Interviewer: The target is a bacterial 2-hydroxychromene-2-carboxylate isomerase, with this sequence: MTANLPIKFYFAYTSPFTYLAMSPAYELEECYRVRLCFIPYGVNIRQVYGGEVEARDERNRRKLRYLYLDARRLAAERGLIIRPPKRIFSARFAFYGGMCAADQGLFRPYADRVFERFWKRELAVEDPAALAAILAEIGADTSKFRRYIADEAAEAKPRLKACFAEAEHDQVFGVPTFIIEQERFWGYDRIDWVKRKLDKLELRRDEESQASPKEQQD

The starting minibinder is: MSEWFESLSPDNQRALLDIVENVLFDMAFAYLANEDADDDDADEYKDQAVDVIVELLDILIDLNPPSGSQRRFLRDLVEERFDQFMRN

A model of the two together, with the target as the first chain:
Amino acid sequence: MTANLPIKFYFAYTSPFTYLAMSPAYELEECYRVRLCFIPYGVNIRQVYGGEVEARDERNRRKLRYLYLDARRLAAERGLIIRPPKRIFSARFAFYGGMCAADQGLFRPYADRVFERFWKRELAVEDPAALAAILAEIGADTSKFRRYIADEAAEAKPRLKACFAEAEHDQVFGVPTFIIEQERFWGYDRIDWVKRKLDKLELRRDEESQASPKEQQD
Amino acid sequence: MSEWFESLSPDNQRALLDIVENVLFDMAFAYLANEDADDDDADEYKDQAVDVIVELLDILIDLNPPSGSQRRFLRDLVEERFDQFMRN
Repeated sequence: MTANLPIKFYFAYTSPFTYLAMSPAYELEECYRVRLCFIPYGVNIRQVYGGEVEARDERNRRKLRYLYLDARRLAAERGLIIRPPKRIFSARFAFYGGMCAADQGLFRPYADRVFERFWKRELAVEDPAALAAILAEIGADTSKFRRYIADEAAEAKPRLKACFAEAEHDQVFGVPTFIIEQERFWGYDRIDWVKRKLDKLELRRDEESQASPKEQQD
Repeated sequence: MSEWFESLSPDNQRALLDIVENVLFDMAFAYLANEDADDDDADEYKDQAVDVIVELLDILIDLNPPSGSQRRFLRDLVEERFDQFMRN
């Protein structure tokens, strides 16, 4: 049996650790007999800890400051640029574009451009014209995306709602998150555990097959 | 408007508050990471947070887009919760 095991990868364009995880995630498809299903992730319910609210709030602020510092250090090692956003952005049009790209087997070139330009502050991510331009750049047909923008309620919004509902069913609470045979692995720093799981499932490709073409389509 | 919030089902009240908390967490993350951010930036973040909250209320729980007074309630809630979060 040479079929690739589908595994879920919950992602958000506005997550710096998801950005850092994209290349290692693609490498999983090269090194293992898996196929990543990229699923947009929305809002997760955050439970308030017991004890004093102020102490937990301060710890969260300290952790937040550290997470950006850590993400920027990791990005620098990889030659990636992570500039903190100057505002809060809706990613829904970016998700719509990604769905249209995925339908045409072009998710990776789309997502790579959106991630890179967003984190360089070079993408008007809330402007449908900017996302349509990315789709055109990669040779994707833009007609479905234009229909999504013209009437979100017909297909795009229900499709995004289904992705968010799937995340809730899988008990996802953050990104990046991998789901492999119903087991969750949350965080960029859990990719080694993902590899251990795949090794236990005996899914590692041999070295000759790892040289196969990179044209892994959704 | 507290009457609007109280008119929601208990499940939708909880979901609304959870959505607000998650967007506030993302807002605080971006604001704290920007060492050059000032008070005018914080107000803009709060306005943008309301827009994202409204979008997520529609997507996640099919809640109709709030009216002007309902948006003002969300903006006041965001203001109060963000100020509490940043105080410590």

Designer: All the structures and binding outcomes here are computed predictions, not measurements.

Interviewer: How does the M27N mutant compare in affinity with the starting design, our reference?

Designer: It is predicted to fall short. M27, in a binder loop, rests against the target's I88, which asparagine only grazes. The binder's N34 and Q48 also lose hydrogen bonds to the target. A greasy side chain probably suits that isoleucine better than a polar amide, so M27 stays.

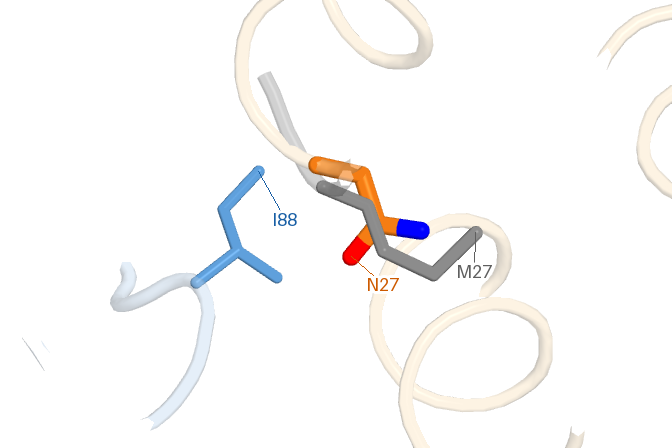
M27N beside the target's I88, with the old side chain gray, the new one orange and target residues blue. The close-ups each come from a single predicted structure, whose polar contacts are dashed; the description keeps to bonds found in a majority of the models.

Interviewer: Does A33E retain less affinity than the reference?

Designer: No, the prediction is about the same. In helix 3, alanine meets the target's Y68 and P84, while glutamate keeps only P84. Nearby contacts are both gained and lost, perhaps cancelling out, and the mutation is not kept.

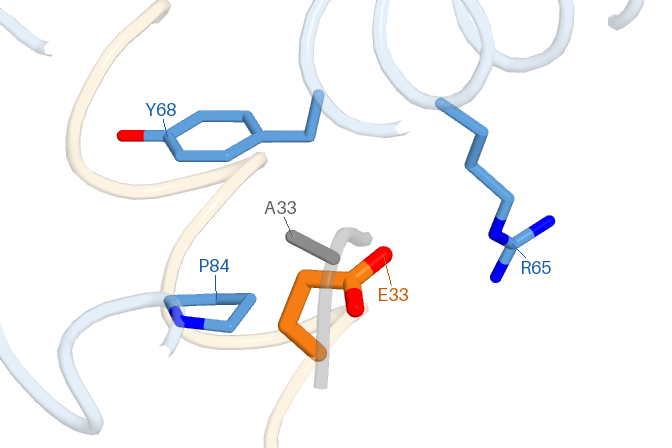
A33E with the target's R65, Y68 and P84.

Interviewer: Does Q84H favour binding or disfavour it?

Designer: Neither, as modelled. Glutamine and histidine alike only brush the target's D57 from helix 5, so little seems to depend on this side chain. The reference stands.

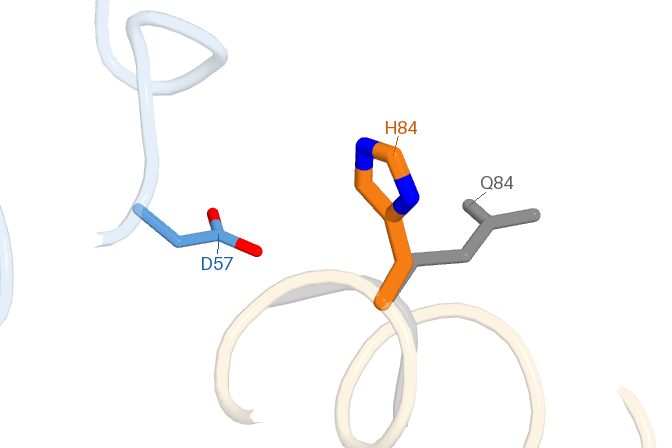
Q84H near the target's D57.

Interviewer: In which direction do F25D and F29P together push binding?

Designer: Predicted binding stays put. F25, in helix 2, lies against the target's R46 and L64, and aspartate gives up most of that contact. In helix 3, proline keeps F29's contacts with the target's L64 and Y68 but misses P16. Either both mutations matter little or they offset each other, and the pair is set aside.

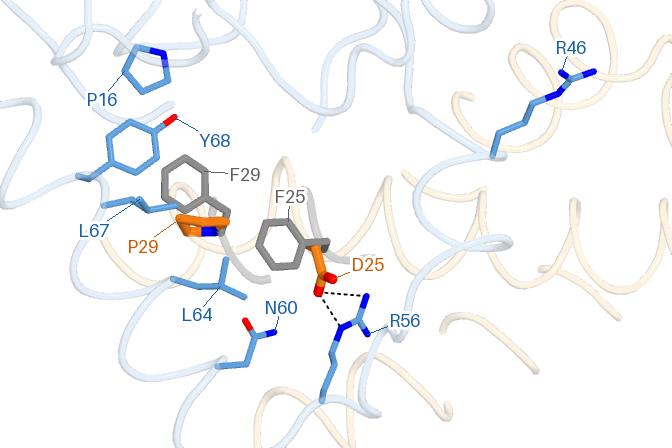
F25D and F29P with target residues including P16, R46, L64 and Y68.

Interviewer: Is binding gained or reduced with E55H and M86D?

Designer: Reduced, in the prediction. E55, in helix 4, forms a hydrogen bond with the target's S90 and a salt bridge with R92. Histidine hydrogen-bonds to R92 but loses the charge pairing and the link to S90. Position 86, in helix 5, hardly reaches the target's R61 either way. I suspect the missing acid at 55, though this mutant cannot separate the two changes. Neither is kept.

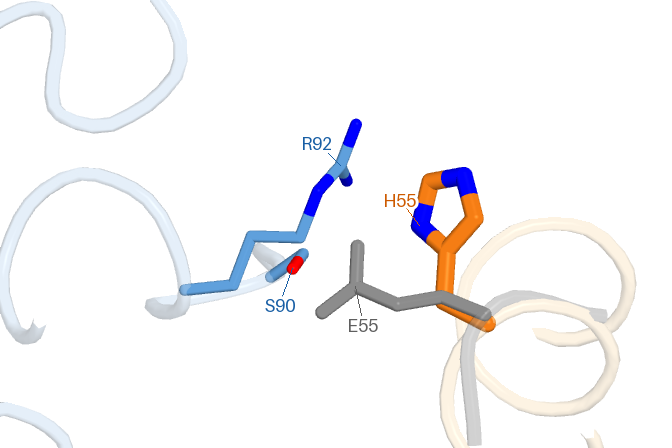
E55H with the target's S90 and R92.

Interviewer: How does D58N with R87M compare with the reference?

Designer: The computed affinities match closely. In helix 4, D58's salt bridge to the target's K157 becomes a hydrogen bond, which may be an adequate substitute. The binder's R87, in helix 5, only skims the target's R61, and methionine makes no lasting contact. The reference is unchanged.

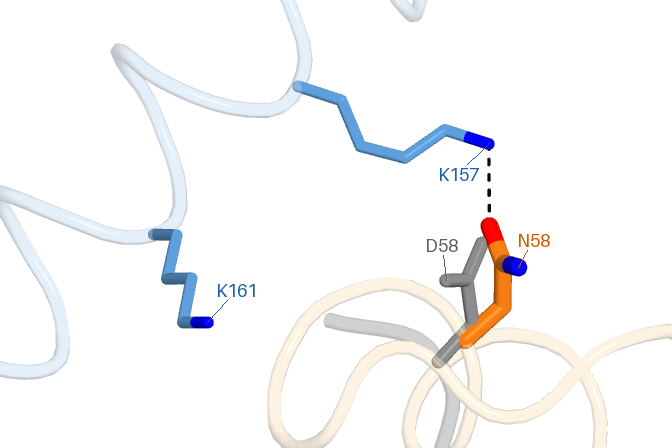
D58N with the target's K157 and K161.

Interviewer: Does the mutant with L32Y and A33V retain less affinity?

Designer: Yes, it is predicted to retain less, so both are dropped. In helix 3, tyrosine keeps leucine's contacts with the target's R61 and L64 and adds a hydrogen bond to R65. Valine meets Y68 and P84, as alanine does. Elsewhere, the binder's F29, L60 and F85 each give up a contact. The extra bulk may disturb the fit, but I cannot pin that on either mutation.

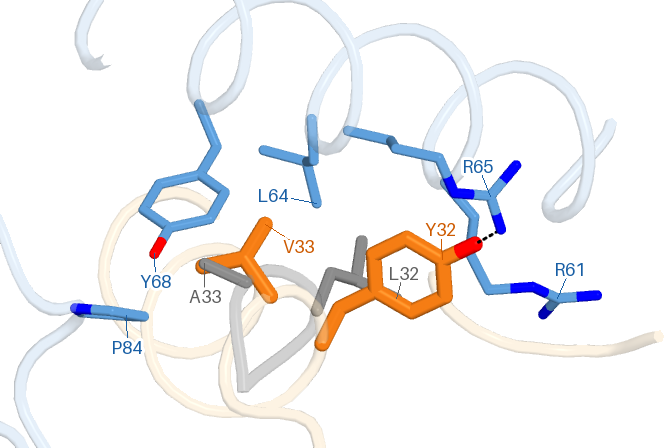
L32Y and A33V with the target's R61, L64, R65, Y68 and P84.

Interviewer: Do Y45F and E55D favour binding or disfavour it?

Designer: Neither, the prediction suggests. Both are in helix 4. Phenylalanine still lies along the target's K86 and R87, but lacks the hydroxyl for a hydrogen bond to the K86 backbone. Aspartate preserves the links to S90 and R92. That fits the idea that the charge at 55 matters more than the length, although neither mutation is adopted.

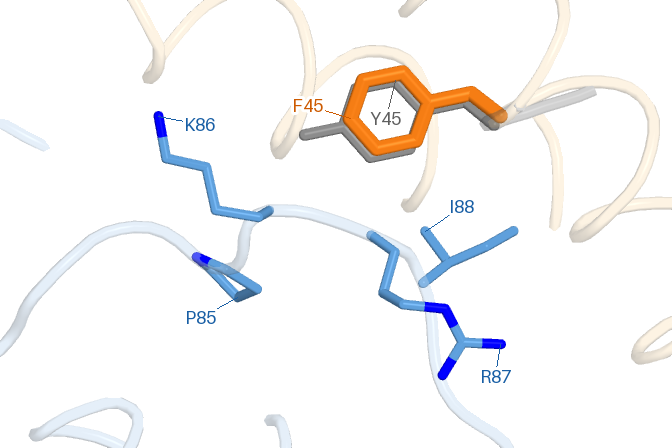
Y45F with the target's P85, K86, R87 and I88.

Interviewer: Which way do F25R and I59E push binding?

Designer: Sharply downward in the prediction, and both are rejected. In the reference, F25 meets the target's R46 and L64, while I59, in helix 4, nestles against K161 and F164. The mutant has no reliable bound arrangement, so I cannot describe new contacts. Putting charges at these hydrophobic positions is plausibly costly, but either mutation could be responsible.

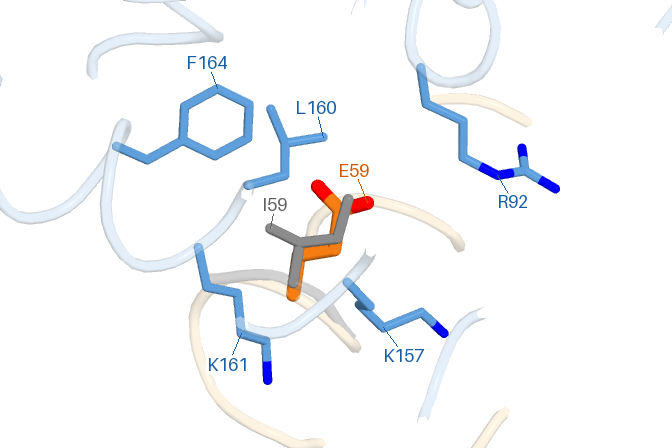
I59E with target residues including L160, K161 and F164.

Interviewer: Is binding gained or reduced with F29Q?

Designer: It is predicted to be unchanged. Glutamine still reaches the target's L64 and Y68 and loses only P16, so the aromatic ring appears dispensable. The reference keeps F29.

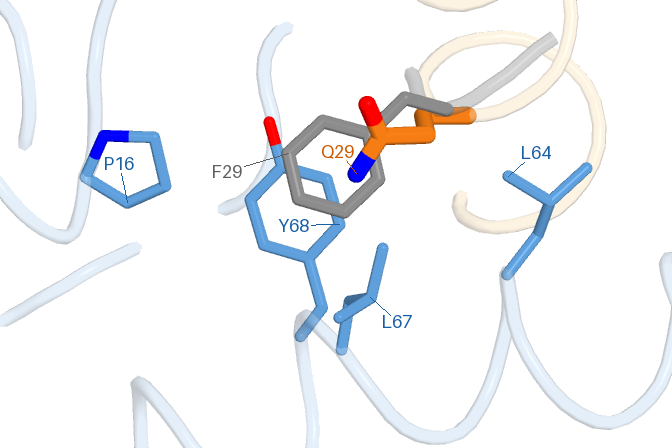
F29Q with the target's P16, L64, L67 and Y68.

Interviewer: How does F29P alone compare with the reference?

Designer: It is predicted to outperform it, and becomes the new reference. Proline trades P16 away and holds the target's L64 and Y68, just as glutamine does, so those contacts do not explain the gain. But the binder also shifts, bringing its A30 against Y68, while its Y45 loses the hydrogen bond to the target's K86. Proline's rigid ring may shape this part of helix 3 favourably. In hindsight, F25D probably cancels that benefit in the double mutant.

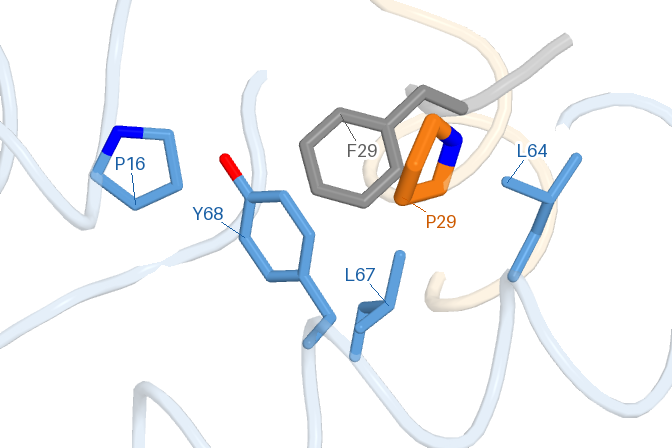
F29P with the target's P16, L64, L67 and Y68.

Interviewer: Does D18S retain less affinity than this reference?

Designer: No, it is expected to hold more. In the reference, D18 in helix 2 makes only glancing contact with the target's I45. Serine settles against it, as does the binder's A15, and the binder's N88 gains a hydrogen bond to the target's R61. A small, neutral residue is probably easier to fit beside isoleucine than a carboxylate. D18S joins F29P in the reference.

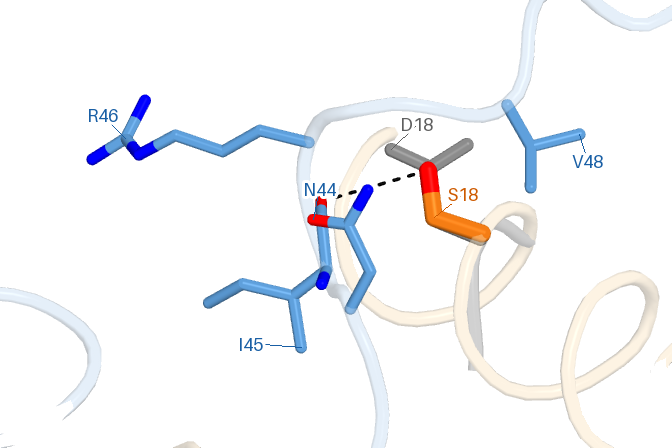
D18S with the target's N44, I45, R46 and V48.

Interviewer: Do L32E and R81G favour binding or disfavour it?

Designer: They strongly disfavour predicted binding, and are discarded. L32 now rests on the target's L64 and R65. Glutamate forms salt bridges with R61 and R65 but leaves L64. R81, in helix 5, scarcely meets the target's G50, and glycine has no stable contact. The binder shifts, and its S18 comes away from I45. Lost hydrophobic contact or a helix loosened by glycine could be the cause; either way, the new salt bridges do not compensate.

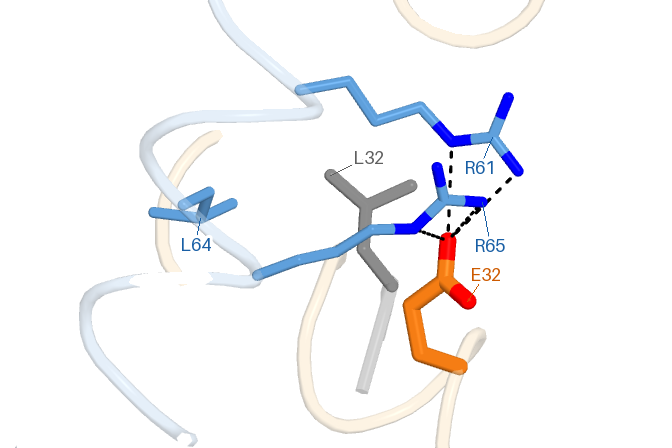
L32E with the target's R61, L64 and R65.

Interviewer: In which direction does E21L push binding?

Designer: Nowhere, by the prediction. E21, in helix 2, sits near the target's E54, and leucine removes that pairing of like charges. But it only brushes Y49, and the contacts recently gained by the binder's A15 and N88 disappear. Any relief may be offset, and E21 stays.

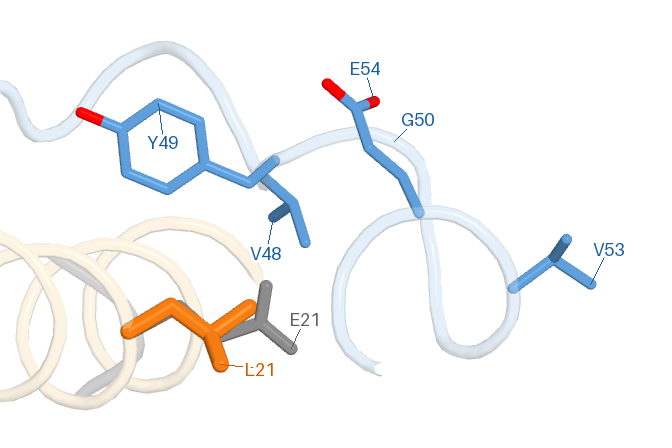
E21L with target residues including Y49 and E54.

Interviewer: Is binding gained or reduced with N34A?

Designer: Neither; modelled binding is about level. In this reference, the binder's loop residue N34 only skirts the target's P84, P85, K86 and R121, and alanine just grazes K86. There seems little to lose here, and the reference stands.

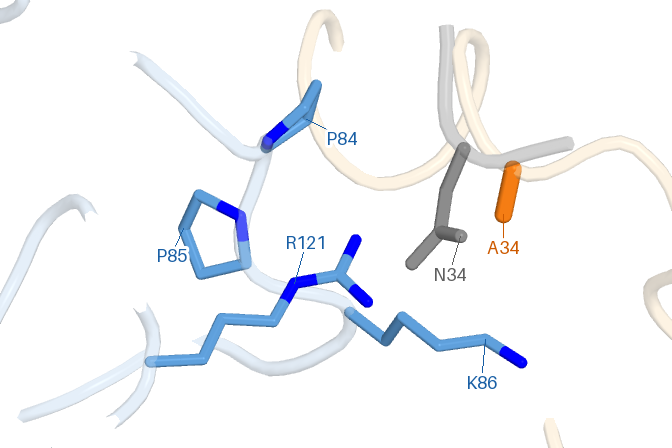
N34A with the target's P84, P85, K86 and R121.

Interviewer: How does A30G with A33E compare with the reference?

Designer: It comes out ahead in predicted affinity, and both are kept. In helix 3, A30 touches the target's Y68 and P85, whereas glycine forms a backbone-to-backbone hydrogen bond with P85. Glutamate at 33 leaves Y68 and P84 and only grazes R65. The binder shifts, so that its R14, L17 and E21 meet the target's V48, V53 and R56, respectively, though some contacts around helix 5 and at L32 are lost. Glycine may let the backbones approach more closely. A33E alone is neutral in the starting design, but neither mutation is isolated in this background, so the credit goes to the pair.

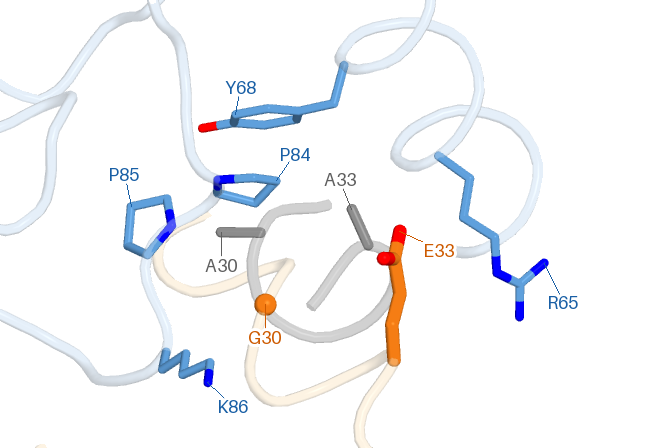
A30G and A33E with the target's R65, Y68, P84, P85 and K86.

Interviewer: Which design is best overall?

Designer: That one, carrying D18S, F29P, A30G and A33E. It is predicted to bind far better than the start, with a confidently modelled interface. Its sequence is: MSEWFESLSPDNQRALLSIVENVLFDMAPGYLENEDADDDDADEYKDQAVDVIVELLDILIDLNPPSGSQRRFLRDLVEERFDQFMRN

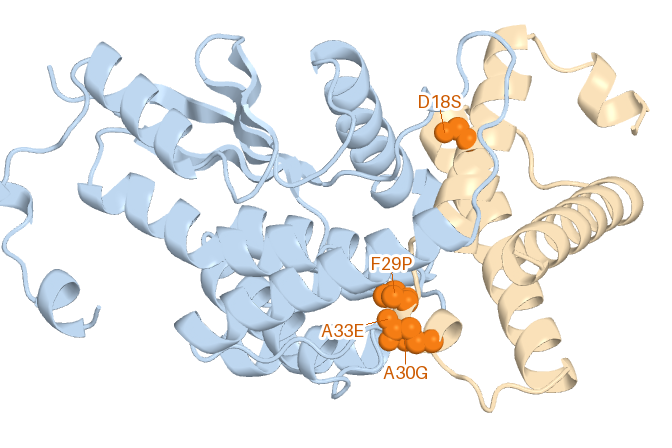
The final complex, with the target pale blue, the binder pale orange and side chains that differ from the start as orange spheres.

Interviewer: What does this target want from a binder?

Designer: The predictions favour close hydrophobic fit, supported by polar links. In binder helix 2, small, neutral S18 suits the target's I45, while N22 hydrogen-bonds to N44 and Q47. The target's I88 is covered by the binder's V23, M27, Y45 and V52, and position 27 does better with methionine than with a polar amide. In helix 3, the favoured arrangement has proline at 29 against the target's L64 and Y68, with glycine at 30 bonding to the P85 backbone.

In helix 4, the binder's I59 and L60 supply hydrophobic contact with the target's F164. An acid at 55 pairs with the target's R92, and the binder's D58 and D62 pair with its lysines, although a neutral amide seems tolerated at 58.

On the less certain evidence of paired mutations, the predictions argue against losing the acid at 55, adding bulk at 32 and 33, charging 25 and 59 together, or combining an acid at 32 with glycine at 81. Extra salt bridges or hydrogen bonds do not guarantee better predicted binding, and the favoured mutants all make at least one side chain smaller.